The target is GTP pyrophosphokinase from Bacillales, possibly just one domain of it.

Target sequence: VRIVTSFIDDVYKLKEHIEQREDIRMIRVKDYIQDPKMSGYKSLHLIVETQVILSNEIIWVPAEIQIRTSAMDFWASTEHKLNYKYQGETIPEDAQQQLIELAKASSLMDKEMSRLRTKLLAN

Starting binder: MILTKEEALKLYYELRAEGAKKAKEAEKNGEKDLAKGANLFLQALMLEAAIDIVDEQEKKHPGEKEYKIEVEYEGNSQTVKIKIIQ

Computed backbone of the complex, before any changes:
């Protein structure tokens, strides 16, 4: 399941809400926002177990939650479409570098939008 | 689909009901299909988290802009995107 937010701090607010639930076990946090993948991909991945209530028992089933901003989601979706159109082959190295630079611009947008929200709104 | 908070809450209960139905079916059929029920419960839980965020924003800024929740399924009912829209 994927959740998209307008602001970067809402990504971590959602993580806090999920961590407080008794029907979800947090197994692993992969913070690709703080430590992006080599491709430029940014997202917060939560590896969890979710509670499923059966007739005679409660079981825990593995699942993954992905939380990202609209800018991160746009980048990830565009990168996926470009790779798919390239027929599953690796895109050229210069195009890979351009995608990395676009990921940096996306991060700057998230930072500036967050600063603007703080400046103009009381929170 | 773009939902009001009230519509999102209705979807939350529907997802929980369908998740319970799928879990019961999987239990009868020997548990191989538990992922479908678990996915539906997880969608409901994430929708509830989005509703909680909207509630918090409405309390901080009463009488301001109404918030919406967009739900989009990516090719099937198992992969879902949930977005809070101002």
């Amino acid at each position: 399941v994927r959740i998209v937010t307008s602001f970067i701090d809402d990504v971590y607010k959602l993580k806090e809400h999920i961590e407080q639930r008794e029907d979800i076990r947090m197994i692993r946090v992969k913070d690709y926002i703080q430590d992006p993948k080599m491709s430029g991909y940014k997202s917060l991945h939560l590896i969890v177990e979710t509670q499923v209530i059966l007739s005679n028992e409660i079981i825990w089933v593995p699942a993954e939650i992905q939380i990202r901003t609209s800018a991160m989601d746009f980048w990830a979706s565009t990168e996926h479409k470009l790779n798919y159109k390239y027929q599953g082959e690796t895109i050229p190295e210069d195009a890979q570098q351009q995608l990395i630079e676009l990921a940096k611009a996306s991060s700057l947008m998230d930072k500036e939008m967050s600063r603007l929200r703080t400046k103009l709104l009381a929170n | 689909m773009i939902l009001t908070k009230e519509e999102a809450l209705k979807l939350y209960y529907e997802l929980r009901a369908e998740g319970a139905k799928k879990a019961k079916e999987a239990e009868k059929n020997g548990e191989k299909d538990l992922a479908k029920g678990a996915n539906l419960f997880l969608q409901a839980l994430m929708l509830e988290a989005a509703i909680d965020i909207v509630d918090e924003q409405e309390k901080k800024h009463p009488g301001e802009k109404e918030y919406k929740i967009e739900v989009e399924y990516e090719g099937n009912s198992q992969t879902v995107k949930i977005k809070i829209i101002q």

Every structure here is computed, and every effect on binding is a judgment drawn from a predicted interface rather than a measurement.

## Candidate 1: positions 16 and 27

Mutating the binder's arginine 16 to lysine and glutamate 27 to valine was predicted to weaken binding. Glu27, in the first helix, had rested against the target's Leu54 and hydrogen-bonded to Ser55 and its backbone. Valine kept the Leu54 contact but had no polar group for those bonds. Since position 16 made no lasting contact in either form, the lost bonds were the likelier cause.

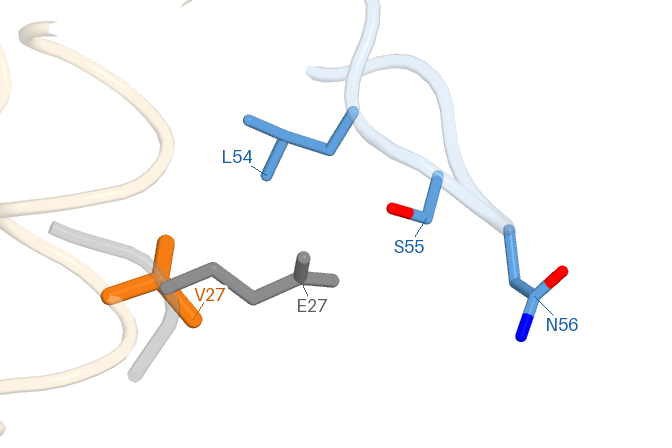
Glutamate 27 to valine near the target's Leu54, Ser55 and Asn56, with the old side chain gray, the new one orange and target residues blue. Dashes in these pictures mark polar contacts in a single prediction; the text goes by what most predictions agree on, which may be fewer bonds.

## Candidate 2: positions 53 and 56

With isoleucine 53 changed to arginine and glutamate 56 to tyrosine, expected binding fell far below that of the working design. In the binder's second helix, Ile53 had lain across the target's Lys13, Leu14 and His17, while Glu56 hydrogen-bonded to His17. The mutant could not be placed reliably. A positive charge beside Lys13 and Leu14 may have been unwelcome, but either mutation could have been responsible.

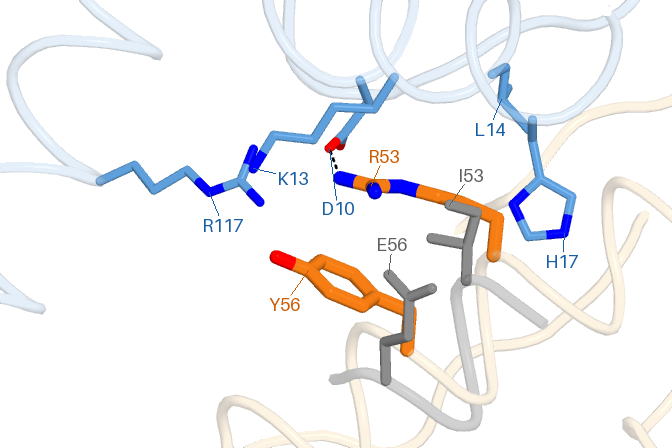
Isoleucine 53 to arginine and glutamate 56 to tyrosine, with the target's Asp10, Lys13, Leu14 and His17.

## Candidate 3: position 48

The glutamate 48 to tyrosine form of the binder was predicted to grip the target less tightly. Glu48, also in the second helix, had formed a salt bridge with the target's Arg21, which tyrosine only grazed. The binder's Asp52 gained contact with the target's His17, apparently too little to replace the charge pair.

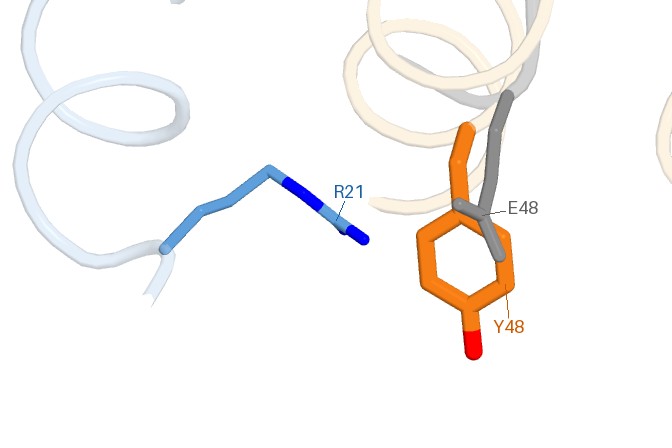
Glutamate 48 to tyrosine beside the target's Arg21.

## Candidate 4: position 83

Changing lysine 83 to leucine gave weaker predicted binding. This residue lay on the binder's third strand, which paired with the target's N-terminal strand. Leucine preserved lysine's contact with the target's Val4 but not its hydrogen bond to Ser70. The binder's Ile82 also lost its backbone bond to the target's Arg2, suggesting that the strand pairing had loosened.

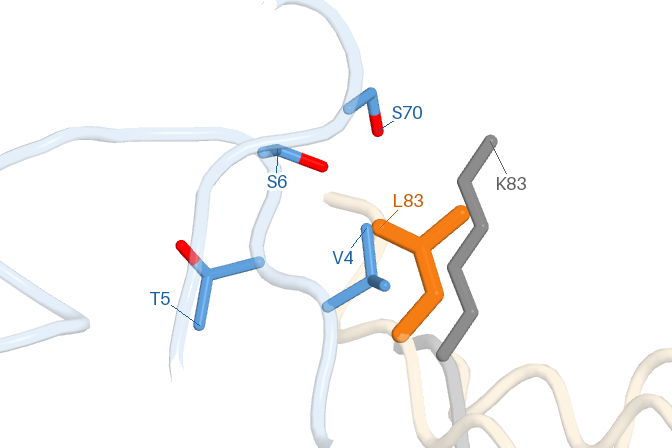
Lysine 83 to leucine near the target's Val4, Ser6 and Ser70.

## Candidate 5: positions 60 and 81

Once lysine 60 became glutamine and lysine 81 phenylalanine, binding was expected to decrease. Gln60 removed a close approach of like charges with the target's Lys13, in principle a benefit. On the third strand, however, Phe81 kept the contact with the target's Val4 while giving up lysine's salt bridge to Asp73. The binder's Met46 and Val80 also left the target's Val1, and Ile82 lost its bond to Arg2. These losses probably outweighed any relief.

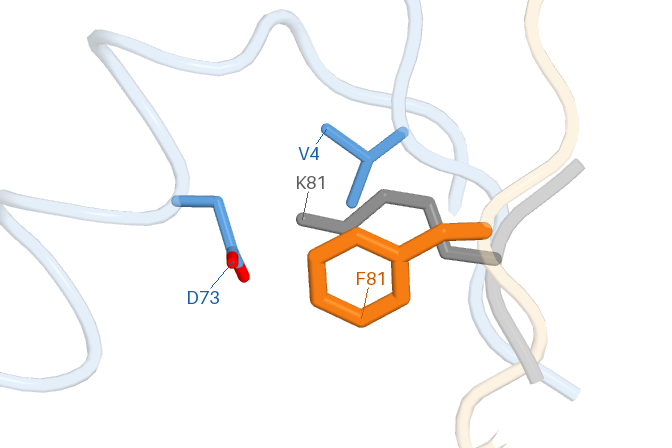
Lysine 81 to phenylalanine by the target's Val4 and Asp73, with the old binder superimposed on the new pose.

## Candidate 6: position 27

The binder carrying glutamate 27 to glutamine was modelled as holding the target less firmly. Glutamine stayed against the target's Leu54 but traded the Ser55 hydrogen bonds for one to Glu57, and the binder's Leu34 slipped off Leu54. Because even this close substitute fell short, the carboxylate itself seemed to suit the Ser55 loop.

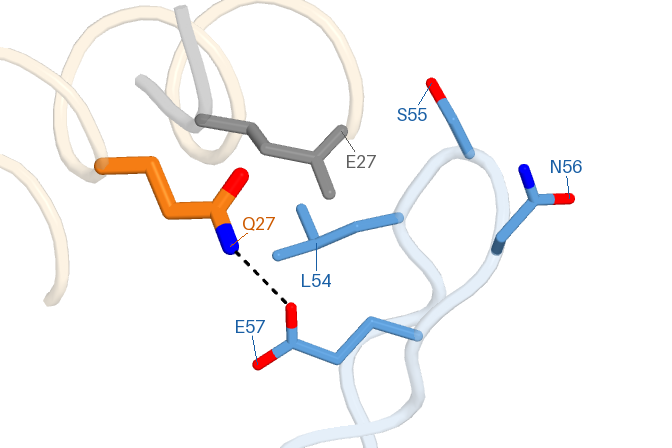
Glutamate 27 to glutamine with the target's Leu54, Ser55, Asn56 and Glu57.

## Candidate 7: positions 52 and 81

Introducing aspartate 52 to asparagine with lysine 81 to methionine lowered predicted affinity. Position 52 merely brushed the target's His17 before and after. Methionine, like phenylalanine earlier, retained the target's Val4 but could not pair with Asp73. That repetition pointed to the lysine's charge, although neither replacement was tested alone.

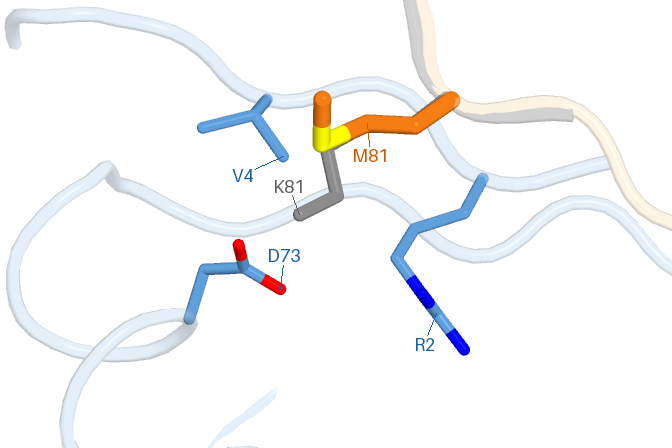
Lysine 81 to methionine among the target's Arg2, Val4 and Asp73.

## Candidate 8: positions 34 and 57

With leucine 34 mutated to aspartate and glutamine 57 to glutamate, binding was expected to drop sharply. Leu34, in a binder loop, had nestled against the target's Leu54 and Ile59, whereas Gln57 only skimmed Lys13 and Arg117. No dependable binding arrangement emerged. The cost of putting a carboxylate against a hydrophobic patch was the most plausible explanation.

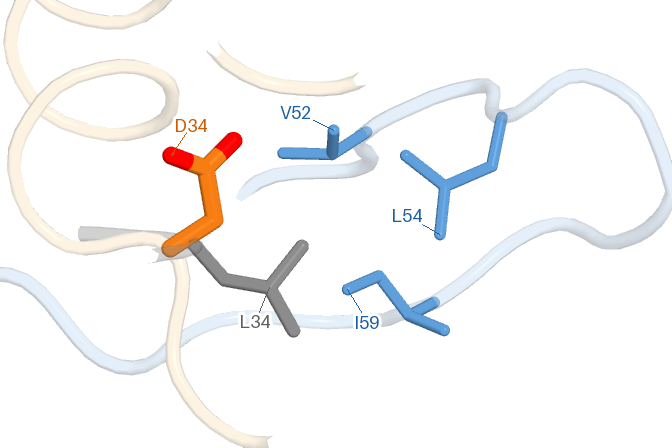
Leucine 34 to aspartate by the target's Val52, Leu54 and Ile59.

## Candidate 9: positions 27 and 48

The variant combining glutamate 27 to histidine and glutamate 48 to glutamine had a weaker predicted grip. It removed the carboxylates that had engaged the target's Ser55 and Arg21. Its placement was too uncertain to read new contacts, but the outcome agreed with the earlier substitutions at both positions.

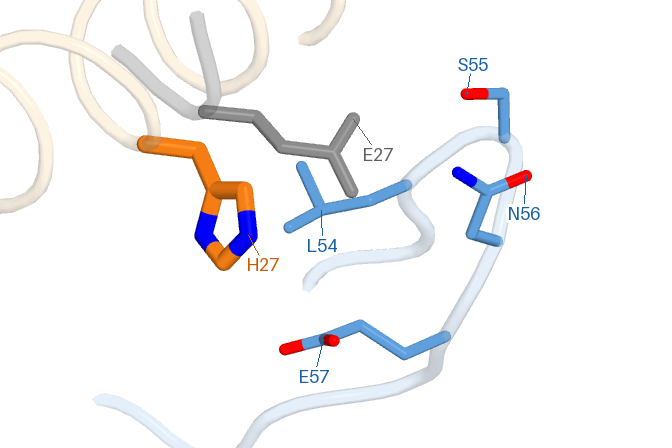
Glutamate 27 to histidine near the target's Leu54, Ser55, Asn56 and Glu57.

## Candidate 10: positions 37 and 53

Mutating glycine 37 to glutamate and isoleucine 53 to phenylalanine was predicted to tighten binding, and this became the working design. Glu37 just reached the target's Val52, where glycine had made no stable contact. Phe53 kept the target's Lys13 and Leu14 and exchanged His17 for Asp10. The binder's Leu42, Met46 and Ile84 gained the target's Thr50, Ile24 and Leu14, respectively, though Glu27 lost Leu54. The broad ring may have seated the helix better, or replacing glycine may have stiffened it; the two effects were not separated.

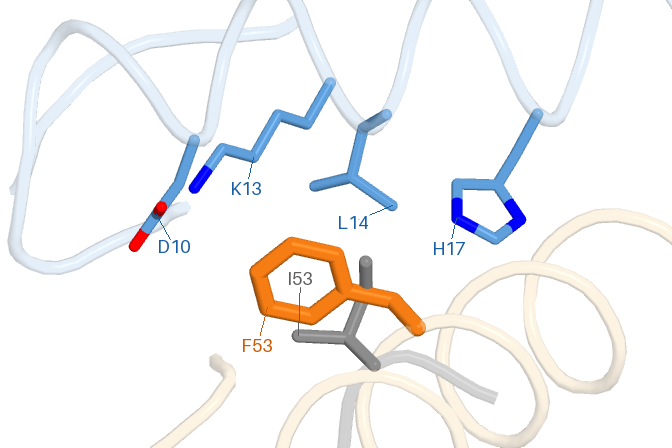
Isoleucine 53 to phenylalanine with the target's Asp10, Lys13, Leu14 and His17.

## Candidate 11: positions 35 and 50

Once alanine 35 became leucine and alanine 50 tyrosine, expected binding fell steeply relative to the new working design. Despite their size, Leu35 only brushed the target's Val61 and Pro62, and Tyr50 only Leu14, little more than the alanines had managed. Meanwhile the recently gained contacts with the target's Thr50 and Ile24 disappeared. The added bulk may have displaced the second helix.

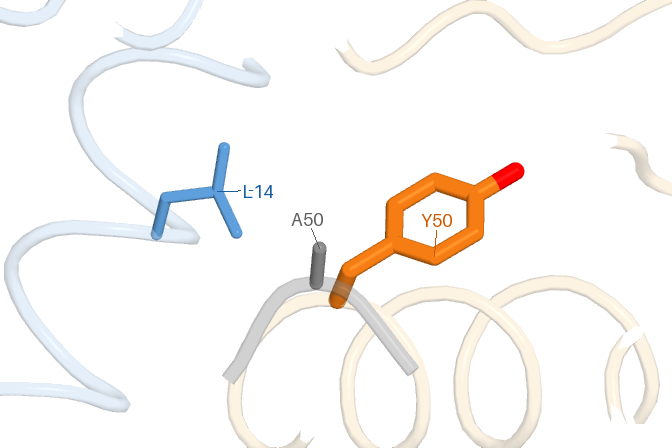
Alanine 50 to tyrosine beside the target's Leu14.

## Candidate 12: position 24

The lysine 24 to arginine form was predicted to grip the target about as tightly as the working design, and it was not kept. Neither side chain at this first-helix position engaged the target consistently, and the charge was unchanged.

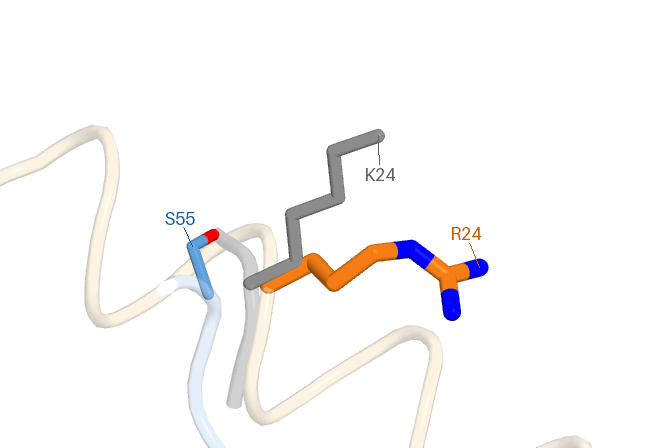
Lysine 24 to arginine with the target's Ser55.

## Candidate 13: position 16

Changing arginine 16 to tyrosine strengthened predicted binding, and the mutation was carried forward. From the first helix, arginine had hardly reached the target's Ile53, whereas tyrosine settled against it, an aromatic face presumably suiting that nonpolar side chain. The binder's Glu27 also regained the target's Leu54, and Asp52 formed a salt bridge with the target's Arg21.

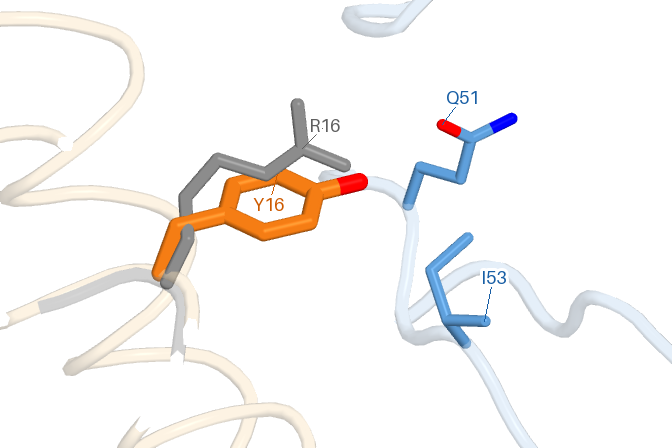
Arginine 16 to tyrosine near the target's Gln51 and Ile53.

## Candidate 14: positions 81 and 82

With lysine 81 changed to tyrosine and isoleucine 82 to valine, binding was expected to decrease greatly. Val82 maintained the backbone bonds to the target's Arg2 and Val4. Tyr81, however, lost both the Val4 contact and the Asp73 salt bridge, and the binder's Met46 left the target's Ile24. Losing the lysine again looked costly, though the smaller valine may have contributed.

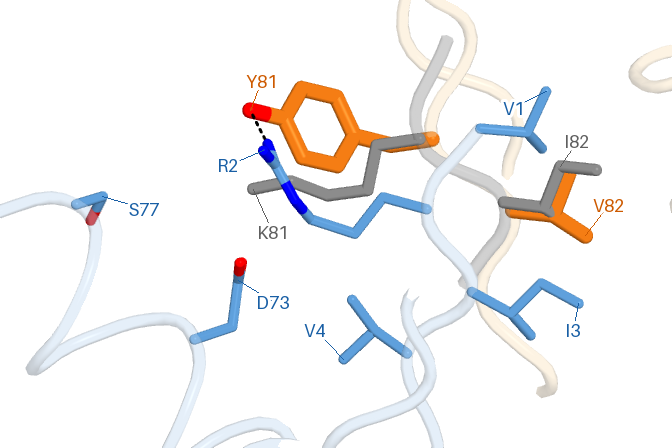
Lysine 81 to tyrosine and isoleucine 82 to valine, with the target's Arg2, Ile3, Val4 and Asp73.

## Candidate 15: position 52

The aspartate 52 to isoleucine form had a far weaker predicted hold. The salt bridge to the target's Arg21 vanished, isoleucine found no lasting partner, and the binder adopted a different pose. The aspartate had probably been helping to orient the second helix.

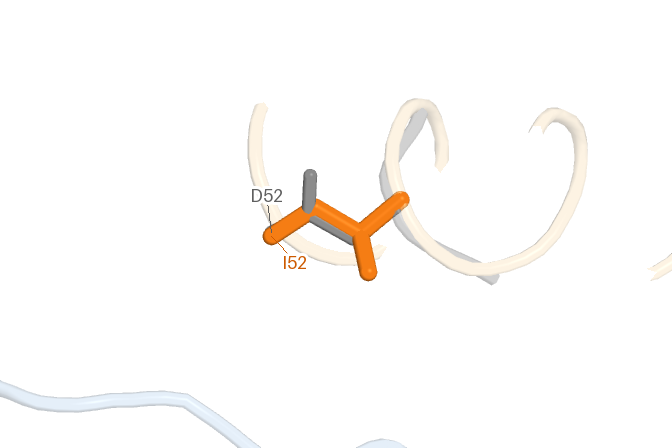
Aspartate 52 to isoleucine, with the old binder overlaid on the new pose and no target residue near enough to draw.

## Candidate 16: positions 80 and 83

Introducing valine 80 to methionine and lysine 83 to arginine tightened predicted binding, and both were kept. Met80 retained the backbone bond to the target's Arg2 but gave up valine's contact with Val1. Arg83 rested on the target's Val4, as lysine had, by then without the Ser70 bond. The binder's Ile82 gained the target's Ile3, hinting at a snugger strand, but the contacts did not clearly explain the improvement.

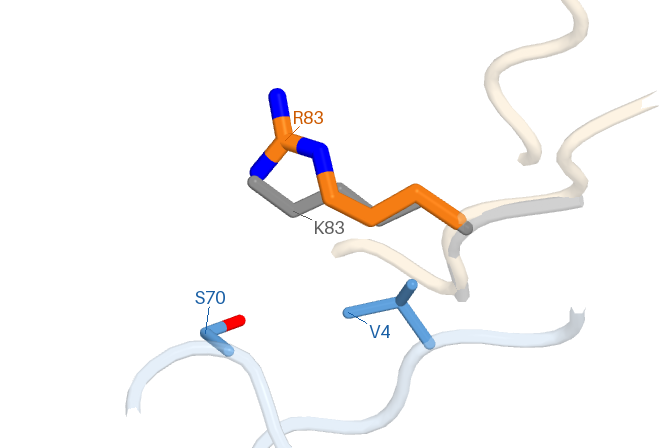
Lysine 83 to arginine near the target's Val4 and Ser70.

## What the target wants

Candidate 16 was the best design overall, with a confidently modelled interface and far stronger predicted binding than the start. It carried Tyr16, Glu37, Phe53, Met80 and Arg83.

Final binder: MILTKEEALKLYYELYAEGAKKAKEAEKNGEKDLAKEANLFLQALMLEAAIDFVDEQEKKHPGEKEYKIEVEYEGNSQTMKIRIIQ

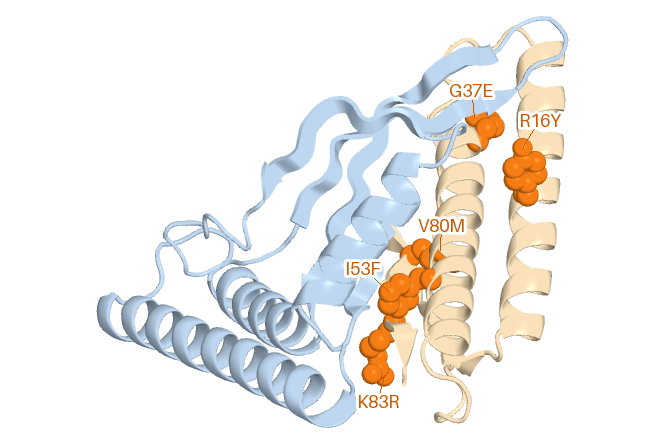
The final complex, with the target pale blue, the binder pale orange and side chains that differ from the start as orange spheres.

The predictions favored a hydrophobic center, with binder Leu34 against the target's Leu54 and Ile59, and Phe41, Leu42, Leu45 and Met46, which were never varied, covering the target's Val1, Ile3, Ile18, Ile24, Val52 and Ile65. Aromatic rings suited binder position 16 and, within a paired mutation, position 53 over the target's Leu14. Binder residues 80, 82 and 84 supplied backbone pairing with the target's Arg2 and Val4.

Around that center, the predictions favored specific charges: binder Glu27 for the target's Ser55, Glu48 and Asp52 for Arg21, Lys81 for Asp73, and a long basic side chain at binder position 83. They argued against neutralizing these residues and, on the less certain evidence of paired mutations, against charge at binder positions 34 and 53 or bulk at 35 and 50.